# Mutating a nanobody against a putative quinol monooxygenase

A tyrosine on a strand of the target, a putative quinol monooxygenase from Sphingomonadaceae, offered a nanobody both an aromatic ring and backbone atoms for hydrogen bonding. The structures and effects described here came from computational prediction, and real binding may differ.

Target sequence: MPDLQHGSIATLIEFTVDVARLDEFLAYMAEVAPGTRSFAGNLGFWTYADPENPAHVVHHVAWDSLASQLRYMEWRESTGVFDMIRSFIIEGPQLTYWQLTDIY

Starting nanobody sequence: QVQLQESGGGLVQAGGSLRLSCAVSGITVSESFMYWYRQAPGKQRELVAIIQTDGRTLYADSAKGRFTISRDNTKNTVYLQMDNLKPEDTAVYYCNALADFRFYWGQGTQVTVSS

Predicted structure:
Amino acid sequence: MPDLQHGSIATLIEFTVDVARLDEFLAYMAEVAPGTRSFAGNLGFWTYADPENPAHVVHHVAWDSLASQLRYMEWRESTGVFDMIRSFIIEGPQLTYWQLTDIY
Amino acid sequence: QVQLQESGGGLVQAGGSLRLSCAVSGITVSESFMYWYRQAPGKQRELVAIIQTDGRTLYADSAKGRFTISRDNTKNTVYLQMDNLKPEDTAVYYCNALADFRFYWGQGTQVTVSS
Repeated sequence: MPDLQHGSIATLIEFTVDVARLDEFLAYMAEVAPGTRSFAGNLGFWTYADPENPAHVVHHVAWDSLASQLRYMEWRESTGVFDMIRSFIIEGPQLTYWQLTDIY
Repeated sequence: QVQLQESGGGLVQAGGSLRLSCAVSGITVSESFMYWYRQAPGKQRELVAIIQTDGRTLYADSAKGRFTISRDNTKNTVYLQMDNLKPEDTAVYYCNALADFRFYWGQGTQVTVSS
């Protein structure tokens, strides 16, 4: 299992889903997230929610390189998974890229 | 309807410079990930540069120090300034956008660097 290391790429994706469909969204994510974790170059996938609003989430996805992350994004767009995810979203998404510098 | 239109490619001697432009309509460049990649004949495509929504830039090692990505938000246009060009920079250069989990592609512009 490849580990996080200096130079790894983190993507943070912040969005809010329709609260009436939150359970449906979570069920869909459970179905598709294994594909993310198994994609070449993936180093981890963590999901977070605002403790005051469980429909407001951040996905933190780690990659061994920016190239791996871009190939993953192209794949998901081509399979229609992102169309389904967009259908749940009422605010965002906001995507930012970061490089891991230190692990303590 | 989203459109990305590259321009500024051409033939240039080694050591020269070119500035590529990517005129964008249908999405706002300041709210999108904008990037350039390139593909030489018979090779896999290669990321060149990214400008993120917050304005931070990232470069491939092959581009660092020679290429600069920038944007003009009032013209909704992204640029790639390429200096000190080398024959290995010869490729079709593509402008791309990632917005709302969707990829948008330009048609590409040819850059040819002669020795």

Residues are numbered sequentially along each chain, not by an antibody scheme. That tyrosine, target Y97, was initially met by the nanobody's CDR1 and CDR2 loops, while CDR3 lay against helical residues including target M73, F82 and R86. Each design was built from, and compared with, the best so far, called the working design. All mutations were in the binder.

## Q52->K, F101->Y and F103->Y

In the model, Q52->K in CDR2 with F101->Y and F103->Y in CDR3 appeared to leave the binder far worse at binding. Q52 had hydrogen-bonded to the target's Y97 backbone, and the two phenylalanines had covered target residues including M73 and F82. No reliable complex emerged, so no single mutation could be blamed, and all were dropped.

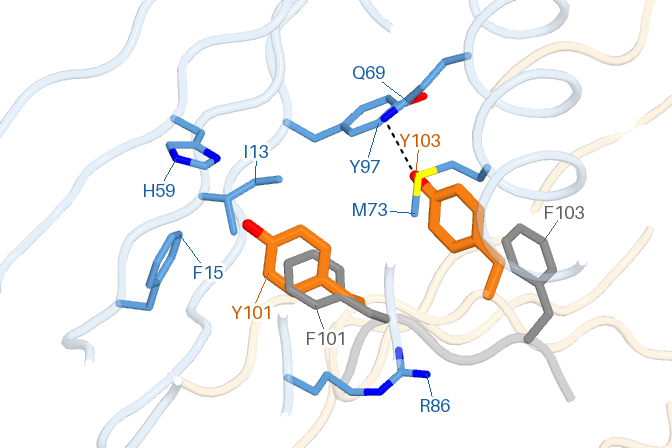
F101->Y and F103->Y near target I13, M73 and R86, with old side chains gray, new ones orange and target residues blue. Throughout, dashed lines are the polar contacts of just the one model drawn; some don't hold up in repeat predictions, and the text doesn't count them.

## F103->S

With F103->S alone, the binder was predicted to grip the target far less well. The ring had rested on target M73, E74 and E77, a surface that a small, polar serine probably could not cover. The model found no convincing placement for the binder, and F103 stayed.

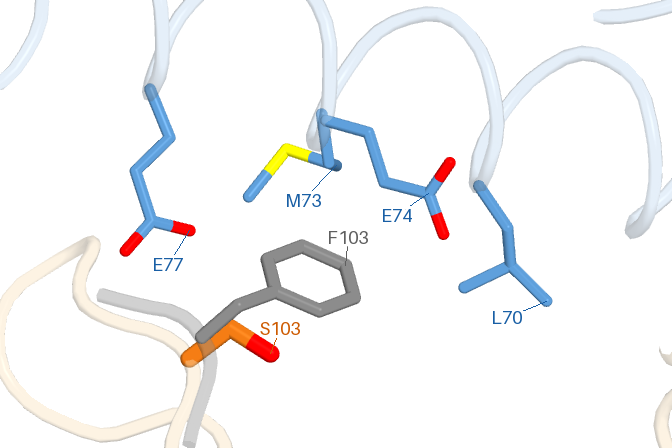
F103->S beside target L70, M73, E74 and E77.

## Q52->G, R56->K and F101->L

Following Q52->G and R56->K in CDR2, together with F101->L, the modelled complex was less stable. Glycine gave up the side-chain hydrogen bond to target Y97, while K56 still lay on target W98. Leucine reached target I85 but lost I13 and M73. New contacts from binder I50, T53 and D54 evidently did not compensate, and the design was discarded.

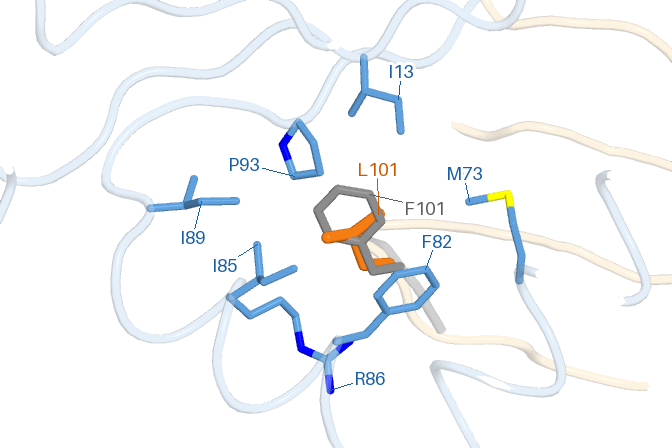
F101->L among target I13, M73, F82, I85 and P93.

## F33->L and F101->Y

F33->L in CDR1 and F101->Y appeared to make the modelled binder better at binding. L33 touched target L95 as well as Y97. Y101 traded contacts with target I13, M73 and R86 for I85 and I89, keeping F82, P93 and its backbone hydrogen bond to R86. Target Y97 also gained a hydrogen bond from binder Y35 and contact with binder I50. Both mutations entered the working design.

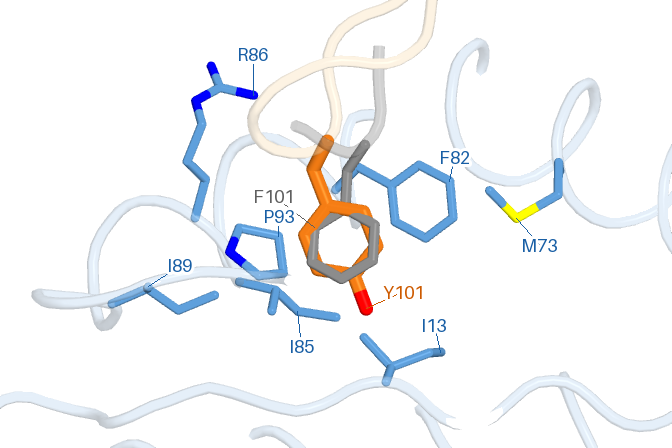
F101->Y among target F82, I85, R86, I89 and P93.

## L33->V, D54->N and Y101->F

With L33->V, D54->N in CDR2 and Y101->F, the predicted grip weakened. The shorter valine only grazed target L95 and Y97. N54 brushed target Q94 and T96, where aspartate had made no lasting contact. F101 regained target I13 but lost the backbone hydrogen bond to R86. The three were rejected together.

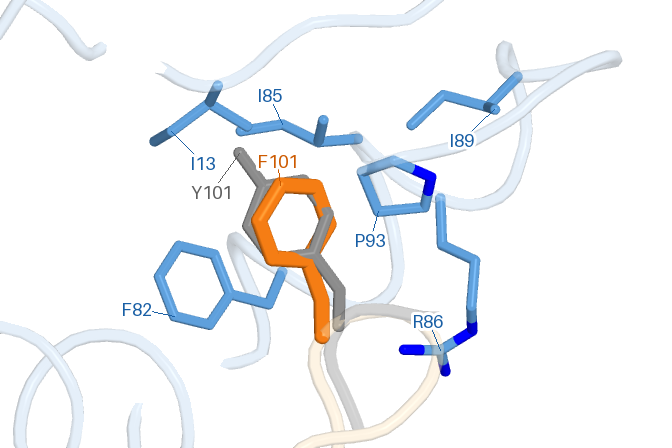
Y101->F near target I13, F82, I85 and R86.

## L33->V

Following L33->V alone, the computed complex was about equally stable. Valine again drew back from target L95 and Y97, but binder Y35 now leaned on Y97, perhaps making up the difference. This mutation alone therefore seemed unlikely to explain the previous loss. The working design kept L33.

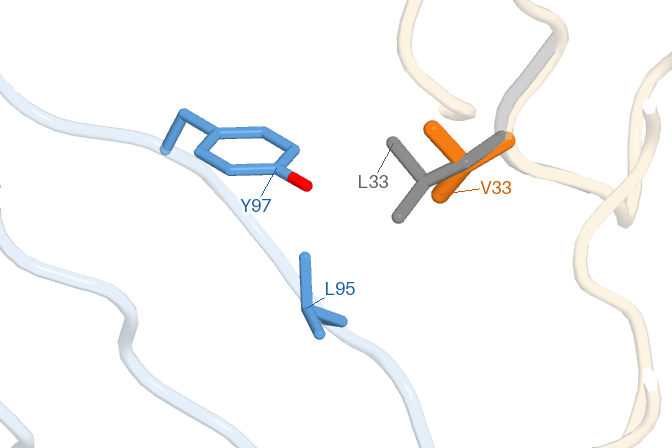
L33->V opposite target L95 and Y97.

## R56->K and Y101->F

In this model, R56->K with Y101->F left the binder much worse at binding. Arginine had hydrogen-bonded to the target's Y97 backbone and lain against W98, whereas lysine scarcely reached W98. F101 kept tyrosine's contacts and added target I13, but the binder shifted, bringing its D61 near the like-charged target D3. Neither mutation was kept.

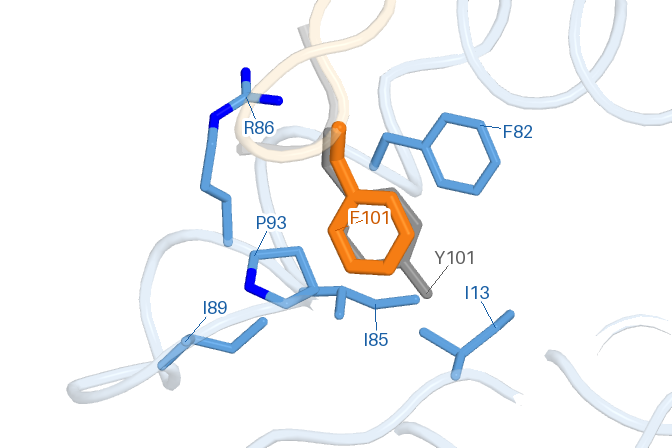
Y101->F beside target I13, F82, I89 and P93.

## Y101->F

With only Y101->F, the binder was expected to hold the target less well. The ring added target I13, but the backbone hydrogen bond to R86 disappeared. Binder L47, I50 and L58 lost contact with target L70, L66 and Y97, respectively, and binder D61 again approached target D3. Tyrosine's hydroxyl had no identified partner, so it may have helped by influencing how the whole binder sat. Y101 was retained.

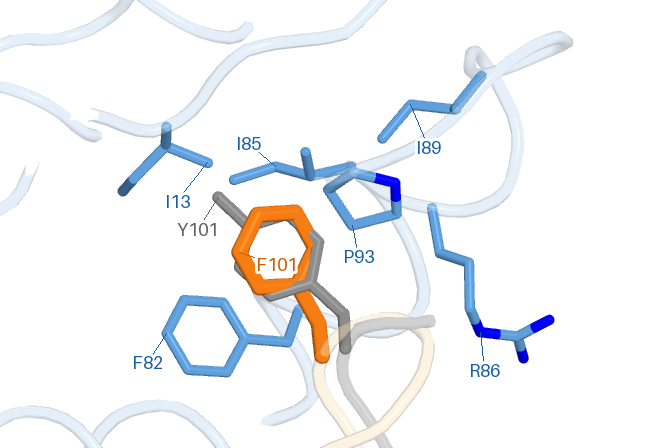
Y101->F among target I13, F82, I85, R86 and P93.

## D54->N, R56->K and Y101->F

Following D54->N, R56->K and Y101->F, predicted stability fell sharply. N54 barely met target T96, and both K56 and F101 lacked their predecessors' hydrogen bonds to the target. Both designs combining only these or a subset that included K56 had fared worse than F101 alone, suggesting that arginine mattered in this setting. The working design was unchanged.

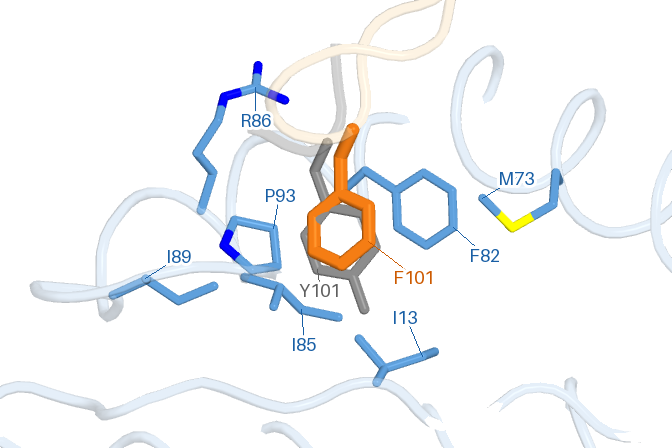
Y101->F near target M73, F82, I85 and I89.

## L33->W and Y35->I

The CDR1 mutations L33->W and Y35->I appeared to make the modelled binder far worse at binding. Tryptophan spread across target Q69, L95, T96 and Y97 and hydrogen-bonded to the L95 backbone. Isoleucine, however, could not replace Y35's hydrogen bond to target Y97. Binder I50 also left Y97, and binder T53 lost a hydrogen bond to target Q94. The bulky ring may have displaced its neighbors, though its effect was not isolated. Both were discarded.

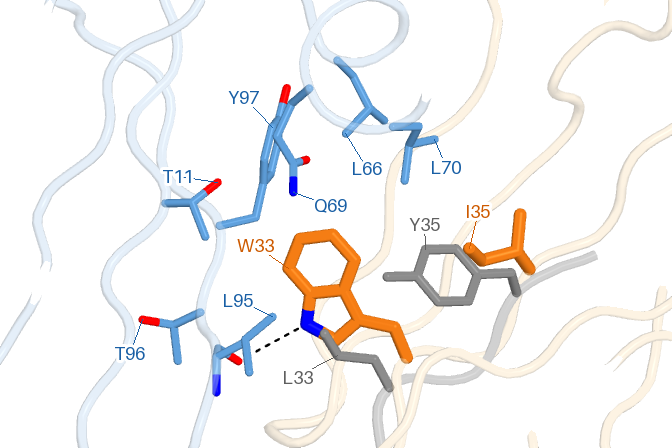
L33->W and Y35->I facing target Q69, L70, L95 and Y97.

## R56->K, R102->K and F103->N

With R56->K and the CDR3 mutations R102->K and F103->N, the predicted grip was much weaker. K56 lost the hydrogen bond to target Y97, and K102, like arginine, sat against the positively charged target R86. N103 hydrogen-bonded to target E77 but abandoned M73. As with serine, losing the ring at 103 plausibly contributed. None was carried forward.

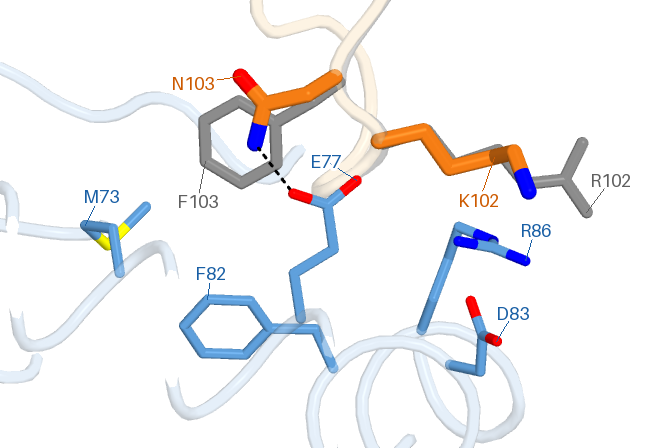
R102->K and F103->N near target M73, E77, D83 and R86.

## L33->V, Q52->D and R56->K

Following L33->V, Q52->D and R56->K, the modelled complex was more stable. V33 touched target L95, and K56 lay on W98 without arginine's hydrogen bond. D52 preserved the bond to the target's Y97 backbone while moving its packing to T96. Binder D54 also settled on T96, and binder T53 formed hydrogen bonds with the target's L95 backbone, one from its own backbone.

The shorter residue at 52 may have let CDR2 fit closer to the strand, although the three mutations could not be credited separately. This became the working design.

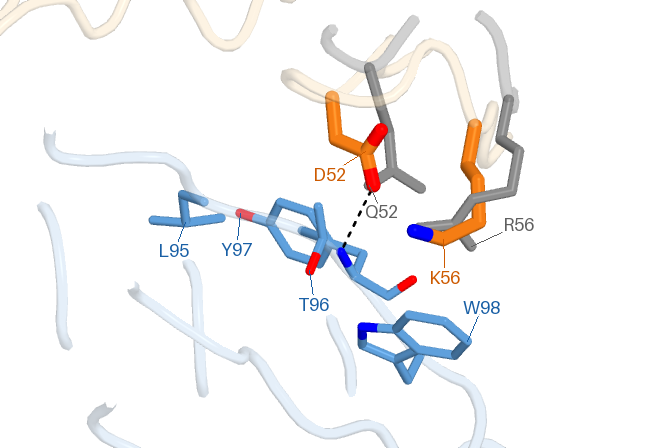
R56->K and Q52->D along target L95, T96, Y97 and W98.

## L98->F

In the model, L98->F in CDR3 appeared to leave the binder better at binding. Leucine had only skimmed target M73 and L95, whereas phenylalanine packed against both and against F82. The larger ring probably filled a hydrophobic gap between the helical residues and the strand. Binder F103 lost its own contact with target F82, but the mutation was kept.

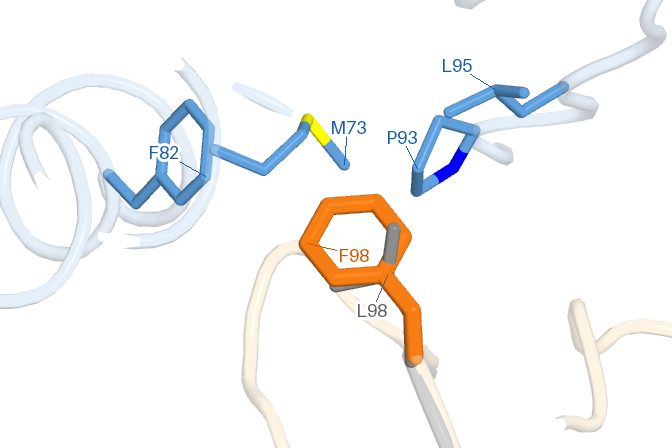
L98->F among target M73, F82, P93 and L95.

## I50->K and F98->L

With I50->K in CDR2 and F98->L, the binder was predicted to grip far less well. I50 had covered target L66 and Y97, an unpromising place for a charge, and F98->L undid the preceding gain. The model could not place the binder reliably, so these explanations remained inferences. Both mutations were dropped.

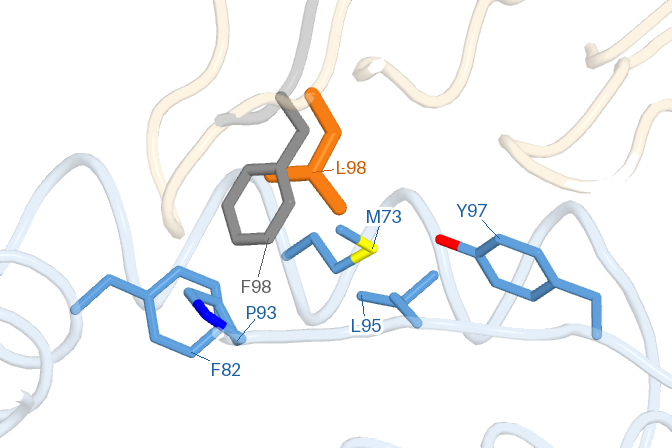
F98->L near target M73, F82, L95 and Y97.

## I50->L and F98->P

Following I50->L and F98->P, the computed complex was far less stable. Leucine preserved the hydrophobic character facing target L66 and Y97. Proline removed the ring that had spanned target M73, F82 and L95, and may have distorted CDR3. It was the likelier cause, but no dependable structure emerged to show this. The working design stood.

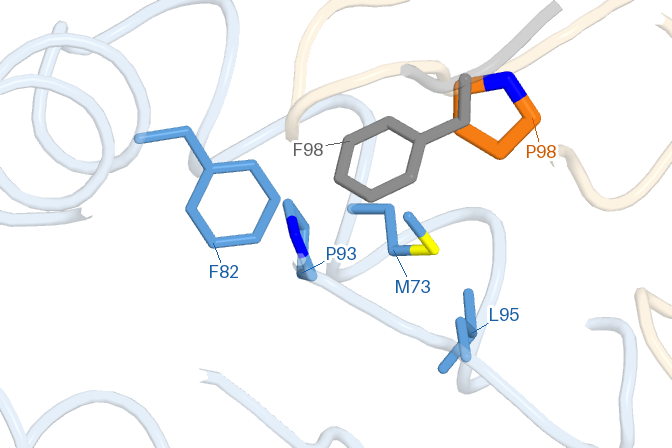
F98->P beside target M73, F82, P93 and L95.

## F103->Y

F103->Y appeared to leave the modelled binder no better or worse at binding. Tyrosine rested on target M73 and E77 just as phenylalanine had, suggesting that the ring mattered and the hydroxyl was merely tolerated. F103 remained.

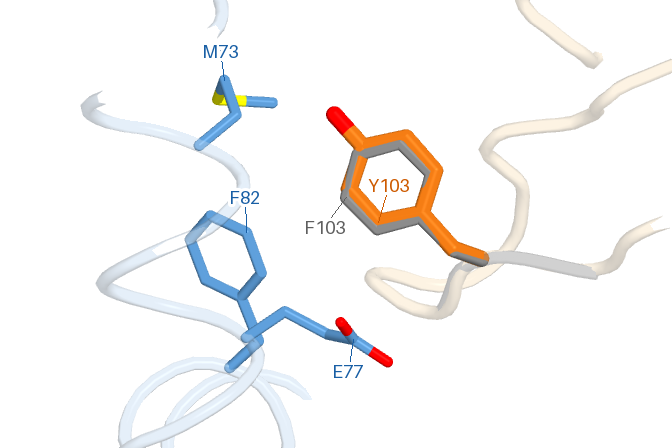
F103->Y against target M73, E77 and F82.

## D52->S

With D52->S, the predicted grip was weaker. Serine still touched target T96 and hydrogen-bonded to the Y97 backbone, and binder Y101 even gained target I13. The contacts did not explain the loss. D52 was retained.

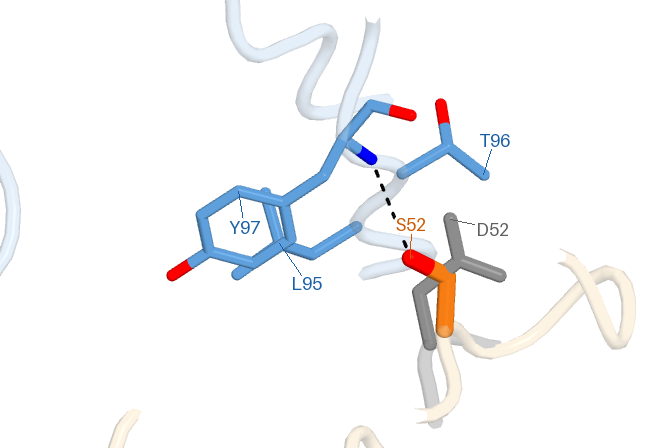
D52->S beside target L95, T96 and Y97.

## The resulting nanobody

The best design was the one produced by L98->F. It carried F33->V, Q52->D, R56->K, L98->F and F101->Y relative to the start, and was predicted to bind far better, with a confidently modelled interface.

Final sequence: QVQLQESGGGLVQAGGSLRLSCAVSGITVSESVMYWYRQAPGKQRELVAIIDTDGKTLYADSAKGRFTISRDNTKNTVYLQMDNLKPEDTAVYYCNAFADYRFYWGQGTQVTVSS

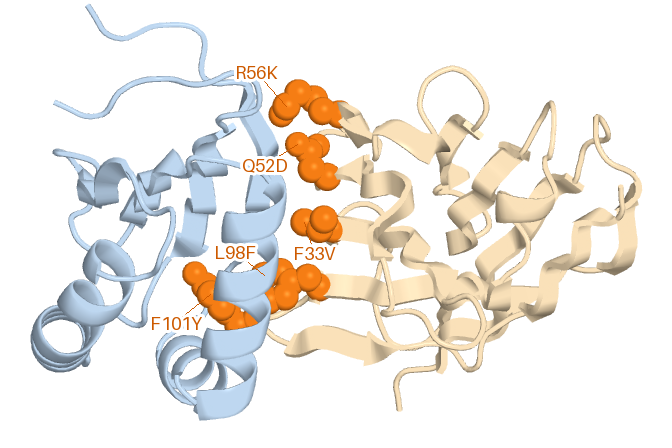
The whole final complex, with the target pale blue, the binder pale orange and side chains that differ from the start as orange spheres.

## What the target favored

The predictions favored three aromatic side chains in CDR3: phenylalanine at 98 against target M73, F82 and L95; tyrosine rather than phenylalanine at 101 against target F82, I85, R86, I89 and P93; and either ring at 103 over target M73 and E77. Alongside them, binder D100 made a backbone hydrogen bond to target R86, and R102 formed a salt bridge with target D83.

Along the target strand from Q94 to W98, they favored hydrogen bonding by binder Y35, D52 and T53, with aspartate preferred to serine at 52. A modest aliphatic residue sufficed at 33, and lysine at 56 succeeded only in the company of V33 and D52. Hydrophobic binder L47, I50 and L58 covered target L66 and the nearby L70 and Y97.

The predictions argued against small polar residues at 103 and, less certainly because they were tested only in combinations, against lysine at 50 or 52, proline at 98, and tryptophan at 33 paired with the loss of Y35.